# Designing a nanobody against a Gemmobacter ATP-binding protein

Our target is an ATP-binding protein from Gemmobacter: MVFERSHFRADPVSVRAALQRFEQGSVLGPLGADHRDCVLLVLAEVLNNVAEHAYAGDAGPVAVALRLRGRSIEARVVDRGGVAPALGIGRACDPLALPEGGFGTGLIRTLASGICQESRMGCNILQFRMDVDNVA

Our starting nanobody, numbered sequentially along its chain, is: QVQLVESGGGLVQAGGSLRLSCAASGSISSKSAFGWYRQAPGKQRELVAAIFGRRGTFYADSVKGRFTISRDNAKNTVYLQMNSLKPGDTAVYYCNLGLLRVYTLESYWGQGTQVTVSS

This is the structural model for those sequences.
Amino acid sequence: MVFERSHFRADPVSVRAALQRFEQGSVLGPLGADHRDCVLLVLAEVLNNVAEHAYAGDAGPVAVALRLRGRSIEARVVDRGGVAPALGIGRACDPLALPEGGFGTGLIRTLASGICQESRMGCNILQFRMDVDNVA
Amino acid sequence: QVQLVESGGGLVQAGGSLRLSCAASGSISSKSAFGWYRQAPGKQRELVAAIFGRRGTFYADSVKGRFTISRDNAKNTVYLQMNSLKPGDTAVYYCNLGLLRVYTLESYWGQGTQVTVSS
Repeated sequence: MVFERSHFRADPVSVRAALQRFEQGSVLGPLGADHRDCVLLVLAEVLNNVAEHAYAGDAGPVAVALRLRGRSIEARVVDRGGVAPALGIGRACDPLALPEGGFGTGLIRTLASGICQESRMGCNILQFRMDVDNVA
Repeated sequence: QVQLVESGGGLVQAGGSLRLSCAASGSISSKSAFGWYRQAPGKQRELVAAIFGRRGTFYADSVKGRFTISRDNAKNTVYLQMNSLKPGDTAVYYCNLGLLRVYTLESYWGQGTQVTVSS
């Protein structure tokens, strides 16, 4: 039911501003603090990977959409970089194709489900879900 | 500026138990997640368990029901209680800390501790 969308440049200042806006926004704001913080950690990991890798160190556009559906946060992250994010997810929605990773892929793989990454029409698209508990 | 020190590894017989500890030096925020990863020779590193916030936990299917992650915030320490150990649990275990400080992600790794499970 609740949606939030943001479009910004993939640079550290813009990423921090976007995370702050999402924390206080309509999707994450109502969550219990632990789950909101968990989603913010995963988003930070995803967006830092885009900022570091998708544009070879240059800032480029990124769009984030968040949706609360039942007991899940659904997320979609789209960039137009020439390099897929270092999430280690193949171009198909196949979690078994995930390569070895450090912190940058561990949180997503651990805390998110339905992870799907593809590249088409000049865009890299990452989708995932995170289950949330009732508000404490 | 945060250092992680793992301890508690060693040699144990199959069916035995070990408790790993990871102590963080320095100040950490409550917006943080600890993870335990393991890597066996010739294998990719895998996440074993994670704890986030005060009570959120995750376990890999291969260890669910046998391993328990816990956190002592007063000591900045995370624990992995490993019960019913199997030879397949043999690996170097690494502690990881991810924390969000004023919307900036920081990530730290320990040097690892060896766990060897004999048959």

Every structure and binding outcome here is computed rather than measured.

## Step 1: L97I

We begin in CDR3 with L97I, which comes out level in the prediction. Leu97 only grazes the target's Phe103, and isoleucine finds no lasting partner. The starting design remains our template, the best design so far, on which each step builds.

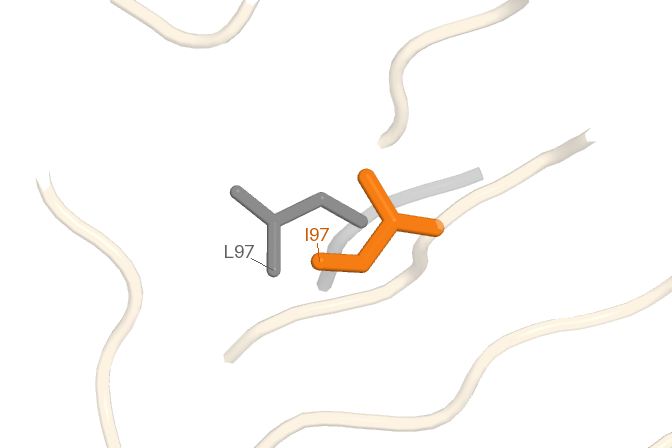
L97I, with no target residue near enough to draw; close-ups show old side chains in gray, new ones in orange and target residues in blue. Each close-up shows one of several predicted models, with close polar atoms joined by dashes; the text goes by what most predictions agree on, which may be fewer bonds.

## Step 2: S107R

S107R, also in CDR3, is expected to leave affinity about unchanged. Serine rests against the target's Phe103, whereas arginine forms a salt bridge with its Glu45. The pose shifts and the binder's Leu105 also leaves Phe103, so gains and losses may cancel. We keep serine.

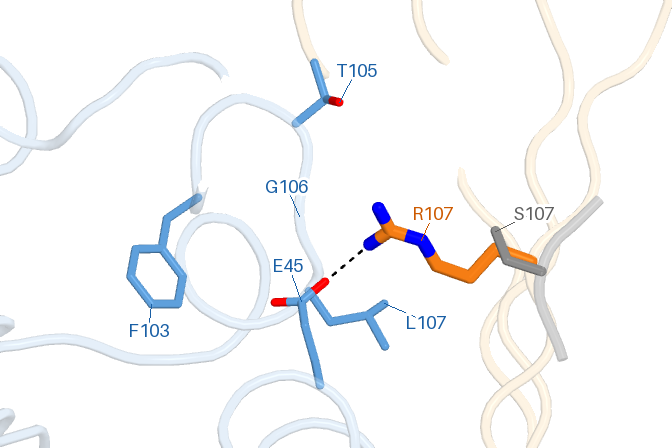
S107R with target residues including Glu45 and Phe103.

## Step 3: F58T

In CDR2, F58T comes out neither ahead nor behind in the prediction. The phenylalanine ring lies against the target's Thr110, which the smaller threonine hardly reaches. That contact seems to matter little in this pose, and the template stands.

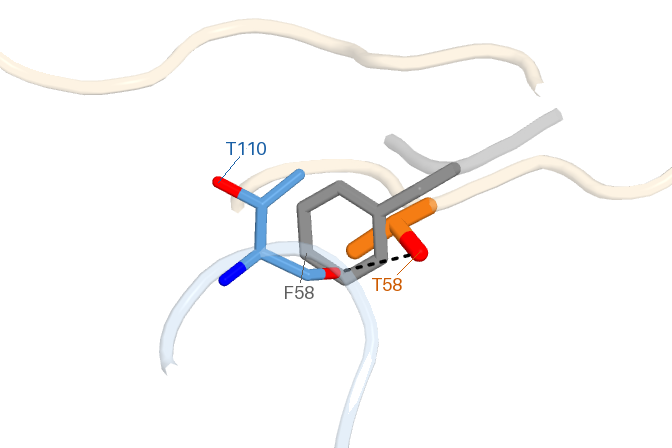
F58T beside the target's Thr110.

## Step 4: G98R

Back in CDR3, G98R is expected to enhance affinity. Glycine only brushes the target's Leu41 and Phe103. Arginine leans against Phe103 and pairs with the target's Glu45, although the binder's Leu105 and Ser107 let go of Phe103. Putting a side chain into underused space probably helps. This becomes our template.

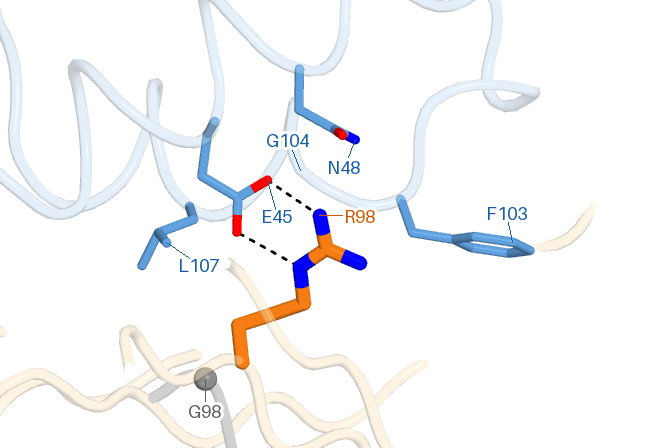
G98R with target residues including Glu45, Asn48 and Phe103.

## Step 5: R54K

The prediction is essentially a tie for R54K. Neither positively charged side chain holds a stable contact from this CDR2 position, so there seems little to gain or lose. Arg54 stays.

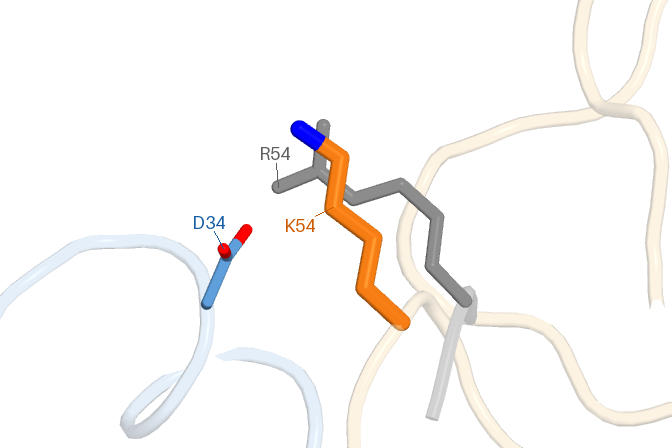
R54K near the target's Asp34.

## Step 6: R55G+R98L

Together, R55G+R98L come out ahead in the prediction. In CDR2, Arg55 has no regular partner, while the glycine backbone hydrogen-bonds to the target's Asp34. In CDR3, Leu98 gives up the salt bridge and nestles among the target's Leu41, Glu45, Thr105 and Leu107, a partly nonpolar patch that plausibly suits leucine.

The pose moves too: the binder's Phe52 gains the target's Asp34 and Val135, while the binder's Ser30 and Lys31 lose polar bonds to target Asp37. This step alone cannot divide the credit. We carry both mutations forward.

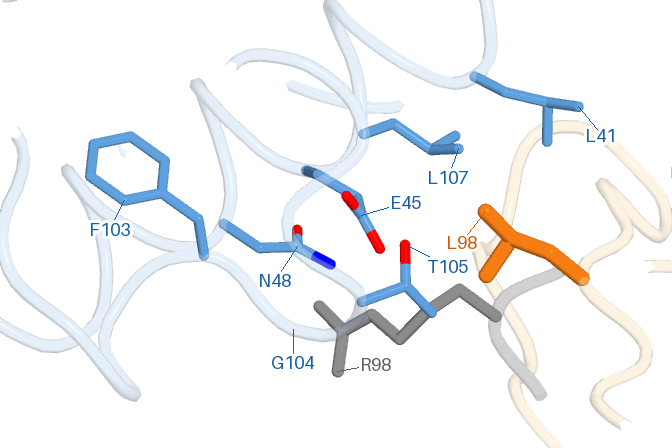
R98L with target residues including Leu41, Glu45, Thr105 and Leu107.

## Step 7: G53K+Y103Q

G53K+Y103Q is expected to reduce affinity. In CDR3, Tyr103 spreads across the target's helical Arg16, Leu19, Gln20 and Glu23, hydrogen-bonding to the last. Glutamine merely skims the target's Pro12, Val13 and Arg16. In CDR2, lysine loses the backbone hydrogen bond from Gly53 to the target's Asp34. Either loss could be responsible, and we keep neither mutation.

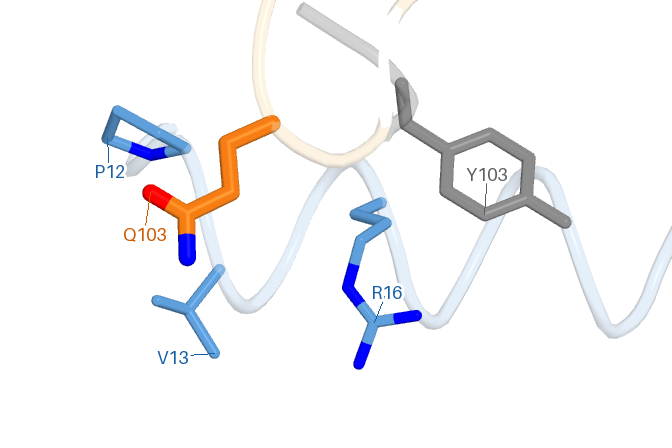
Y103Q near the target's Pro12, Val13 and Arg16, with the old binder laid onto the new pose.

## Step 8: K31R+L100Y

With K31R+L100Y, the design comes out far behind in the prediction. In CDR1, arginine keeps lysine's salt bridge to the target's Glu23 and adds one to its Asp37. In CDR3, tyrosine meets the target's Leu40 and Leu41, just as leucine does. The binder's Gly53 loses its bond to target Asp34, but the contacts do not readily explain so large a drop. The template stands.

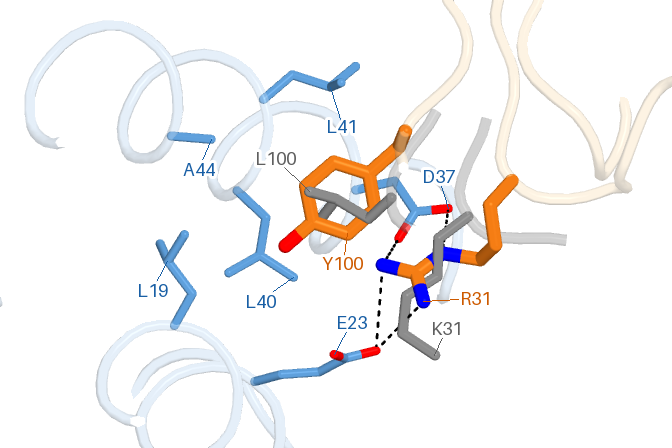
K31R+L100Y with target residues including Glu23, Asp37, Leu40 and Leu41.

## Step 9: L98R

Restoring arginine with L98R is expected to reduce affinity. The salt bridge to the target's Glu45 returns, but packing against its Leu41 and Thr105 goes, and the pose shifts the binder's Phe52 off target Asp34 and Val135. Notice that this isolates part of step 6: with Gly55 present, the prediction prefers leucine, perhaps because a charge is costly to bury here. We keep Leu98.

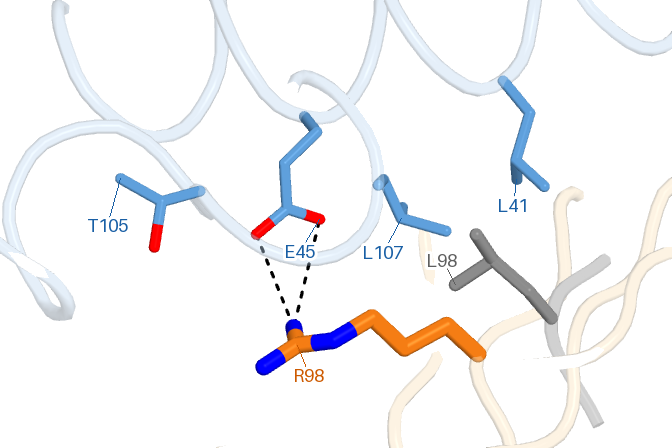
L98R with the target's Leu41, Glu45, Thr105 and Leu107.

## Step 10: K31N

K31N comes out behind in the prediction. Asparagine stays against the target's Asp37 and hydrogen-bonds to its backbone, but the salt bridge to target Glu23 disappears. The binder's Leu47 and Phe52 also lose contacts. Lysine's length and charge probably suit this acidic patch better, and it stays.

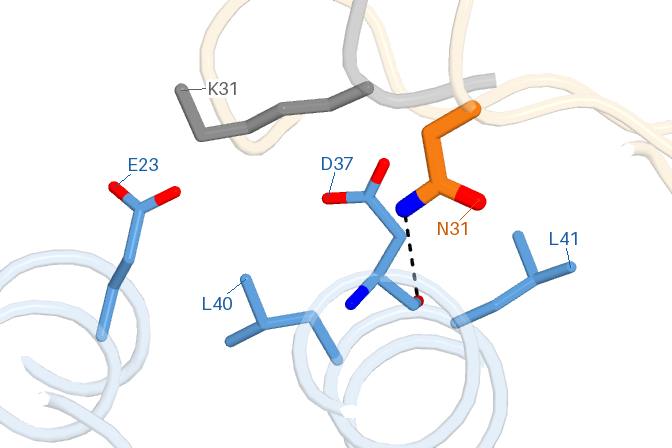
K31N with the target's Glu23, Asp37, Leu40 and Leu41.

## Step 11: G55E+F58L

The CDR2 pair G55E+F58L is expected to reduce affinity sharply. Leu58 preserves phenylalanine's contacts with the target's Thr110 and Leu111. However, binder positions 53 and 55 both lose their backbone bonds to the target's Asp34. Placing glutamate near that aspartate is the likelier problem, though we have not isolated it. We discard both.

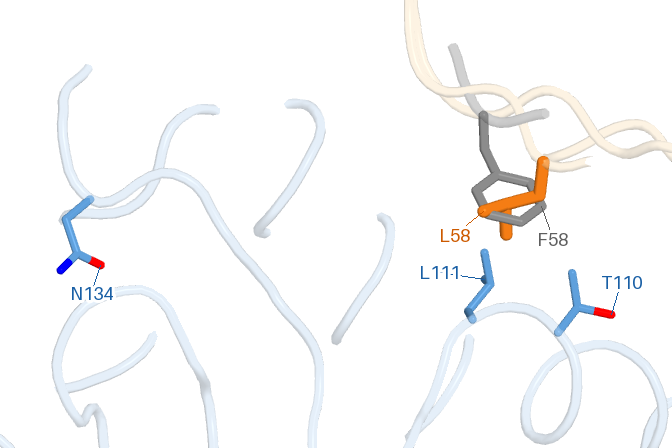
F58L with the target's Thr110, Leu111 and Asn134.

## Step 12: R54S+S107G

In the prediction, R54S+S107G comes out behind. By now Arg54 lies against the target's Ala33 and Asp34. Serine still hydrogen-bonds to Asp34, but loses Ala33, and the binder's Gly53 and Gly55 lose their bonds to Asp34. Binder position 107 makes only glancing contact either way. Disturbing CDR2 may be the cost, though the mutations are not separated. Neither is kept.

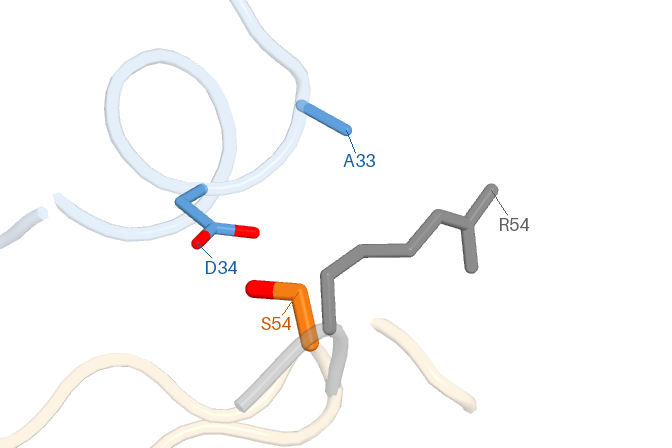
R54S beside the target's Ala33 and Asp34.

## Step 13: L98V

L98V comes out even in the prediction. The shorter valine gives up the target's Glu45 and Thr105 but retains its Leu41 and Leu107, suggesting that the nonpolar contacts matter most. Leucine remains in the template.

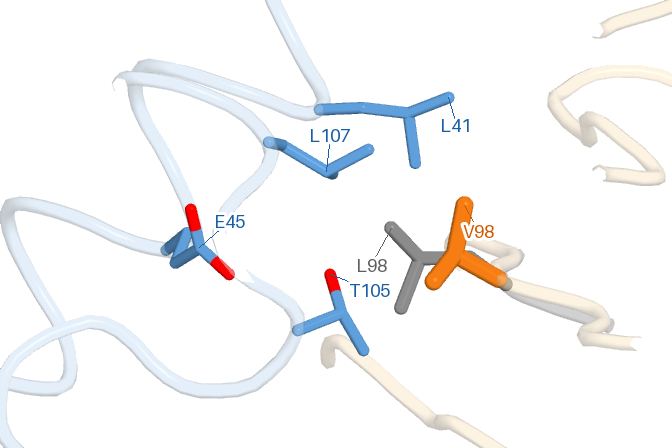
L98V with the target's Leu41, Glu45, Thr105 and Leu107.

## Step 14: L98Y

Little change in affinity is expected from L98Y. Of leucine's partners, tyrosine keeps only the target's Leu107. The position apparently accepts uncharged side chains of quite different sizes. Again we keep leucine.

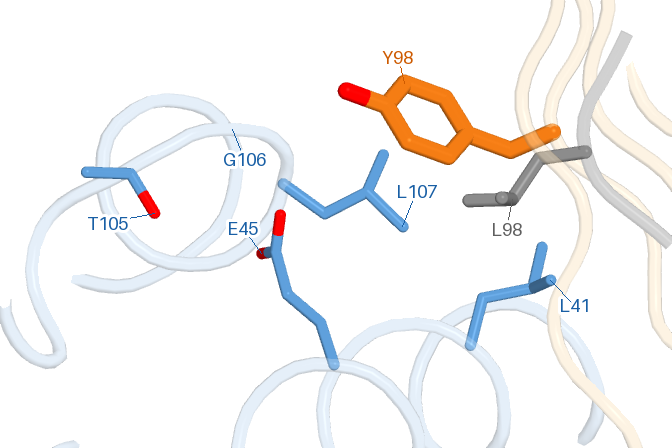
L98Y with target residues including Leu41, Glu45 and Leu107.

## Step 15: L99Q

Next door in CDR3, L99Q is expected to enhance affinity. Both side chains only graze the target's Leu41, so the contacts do not explain the gain. Gln99 joins the template.

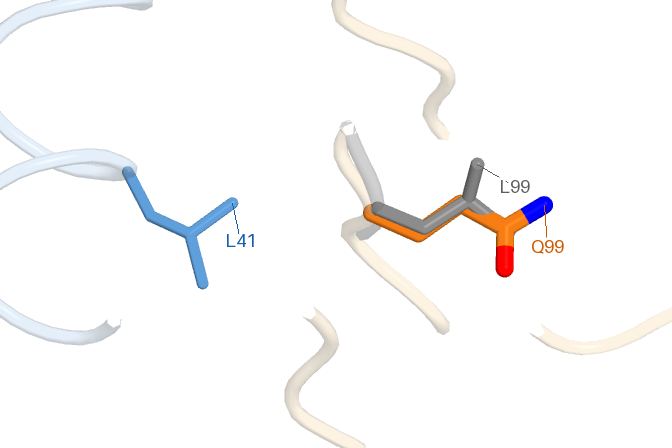
L99Q beside the target's Leu41.

## Step 16: G55K

G55K comes out behind in the prediction. Binder positions 53 and 55 lose their backbone bonds to the target's Asp34, even as the binder's Arg54 and Lys31 gain salt bridges. We have now seen these bonds break with either charge at position 55, which suggests that the loop needs glycine's small size or flexibility. Gly55 stays.

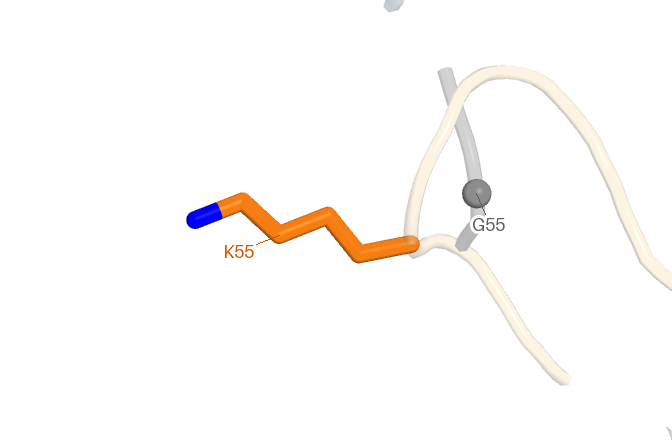
G55K, with the old binder laid onto the new pose and no target residue near enough to draw.

## Step 17: F52P

F52P, in CDR2, is expected to reduce affinity. Phenylalanine touches the target's Asp34, Cys38 and Val135, while proline touches its Cys38 and Leu111. The pose shifts, and the binder's Gly53 and Arg54 lose their backbone bonds to Asp34. Proline's rigid ring may distort the loop. We keep Phe52.

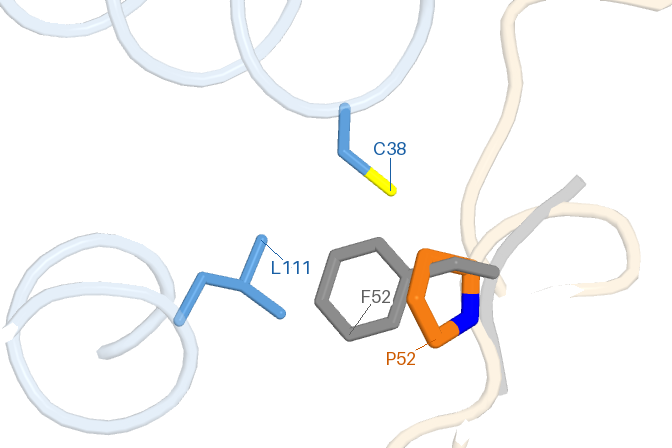
F52P with the target's Cys38 and Leu111, the old binder laid onto the new pose.

## R55G+G98L+L99Q: what this target wants

Our best design carries R55G+G98L+L99Q and comes out far ahead of the start in the prediction, with a confidently modelled interface.

Its sequence is: QVQLVESGGGLVQAGGSLRLSCAASGSISSKSAFGWYRQAPGKQRELVAAIFGRGGTFYADSVKGRFTISRDNAKNTVYLQMNSLKPGDTAVYYCNLLQLRVYTLESYWGQGTQVTVSS

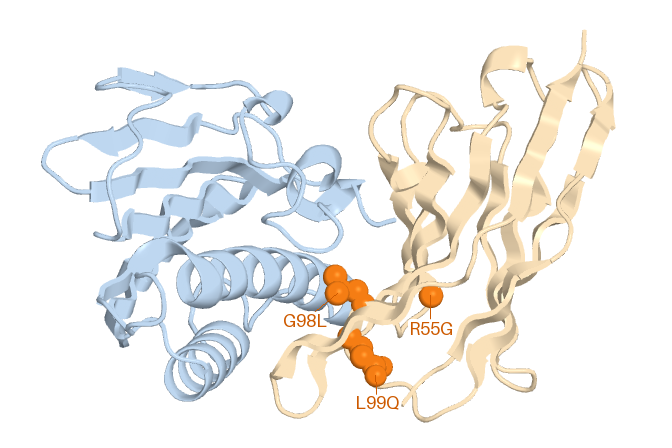
The final complex, with the target pale blue, the binder pale orange and side chains that differ from the start as orange spheres.

So what do the predictions favor? They favor a CDR2 whose backbone, from Gly53 through Gly56, hydrogen-bonds to the target's Asp34, with glycine at 55 and the Phe52 ring alongside. At binder position 98, they favor an uncharged side chain that reaches the target's Leu107. Leucine, valine and tyrosine fare alike, while arginine beats glycine but trails leucine.

Around these, the modelled interface pairs the binder's Lys31 with target Glu23, sets its Leu100 against target Leu40 and Leu41, and lays its aromatic Tyr103 along the target helix from Arg16 to Glu23. Glutamine is preferred to leucine at binder position 99, for reasons we cannot see.

In the binder, the predictions discourage proline at 52, lysine at 55 and asparagine at 31. G53K+Y103Q, K31R+L100Y, G55E+F58L and R54S+S107G are disfavored too, though judged only as pairs. Above all, they favor preserving the backbone grip on the target's Asp34 over adding salt bridges at its expense.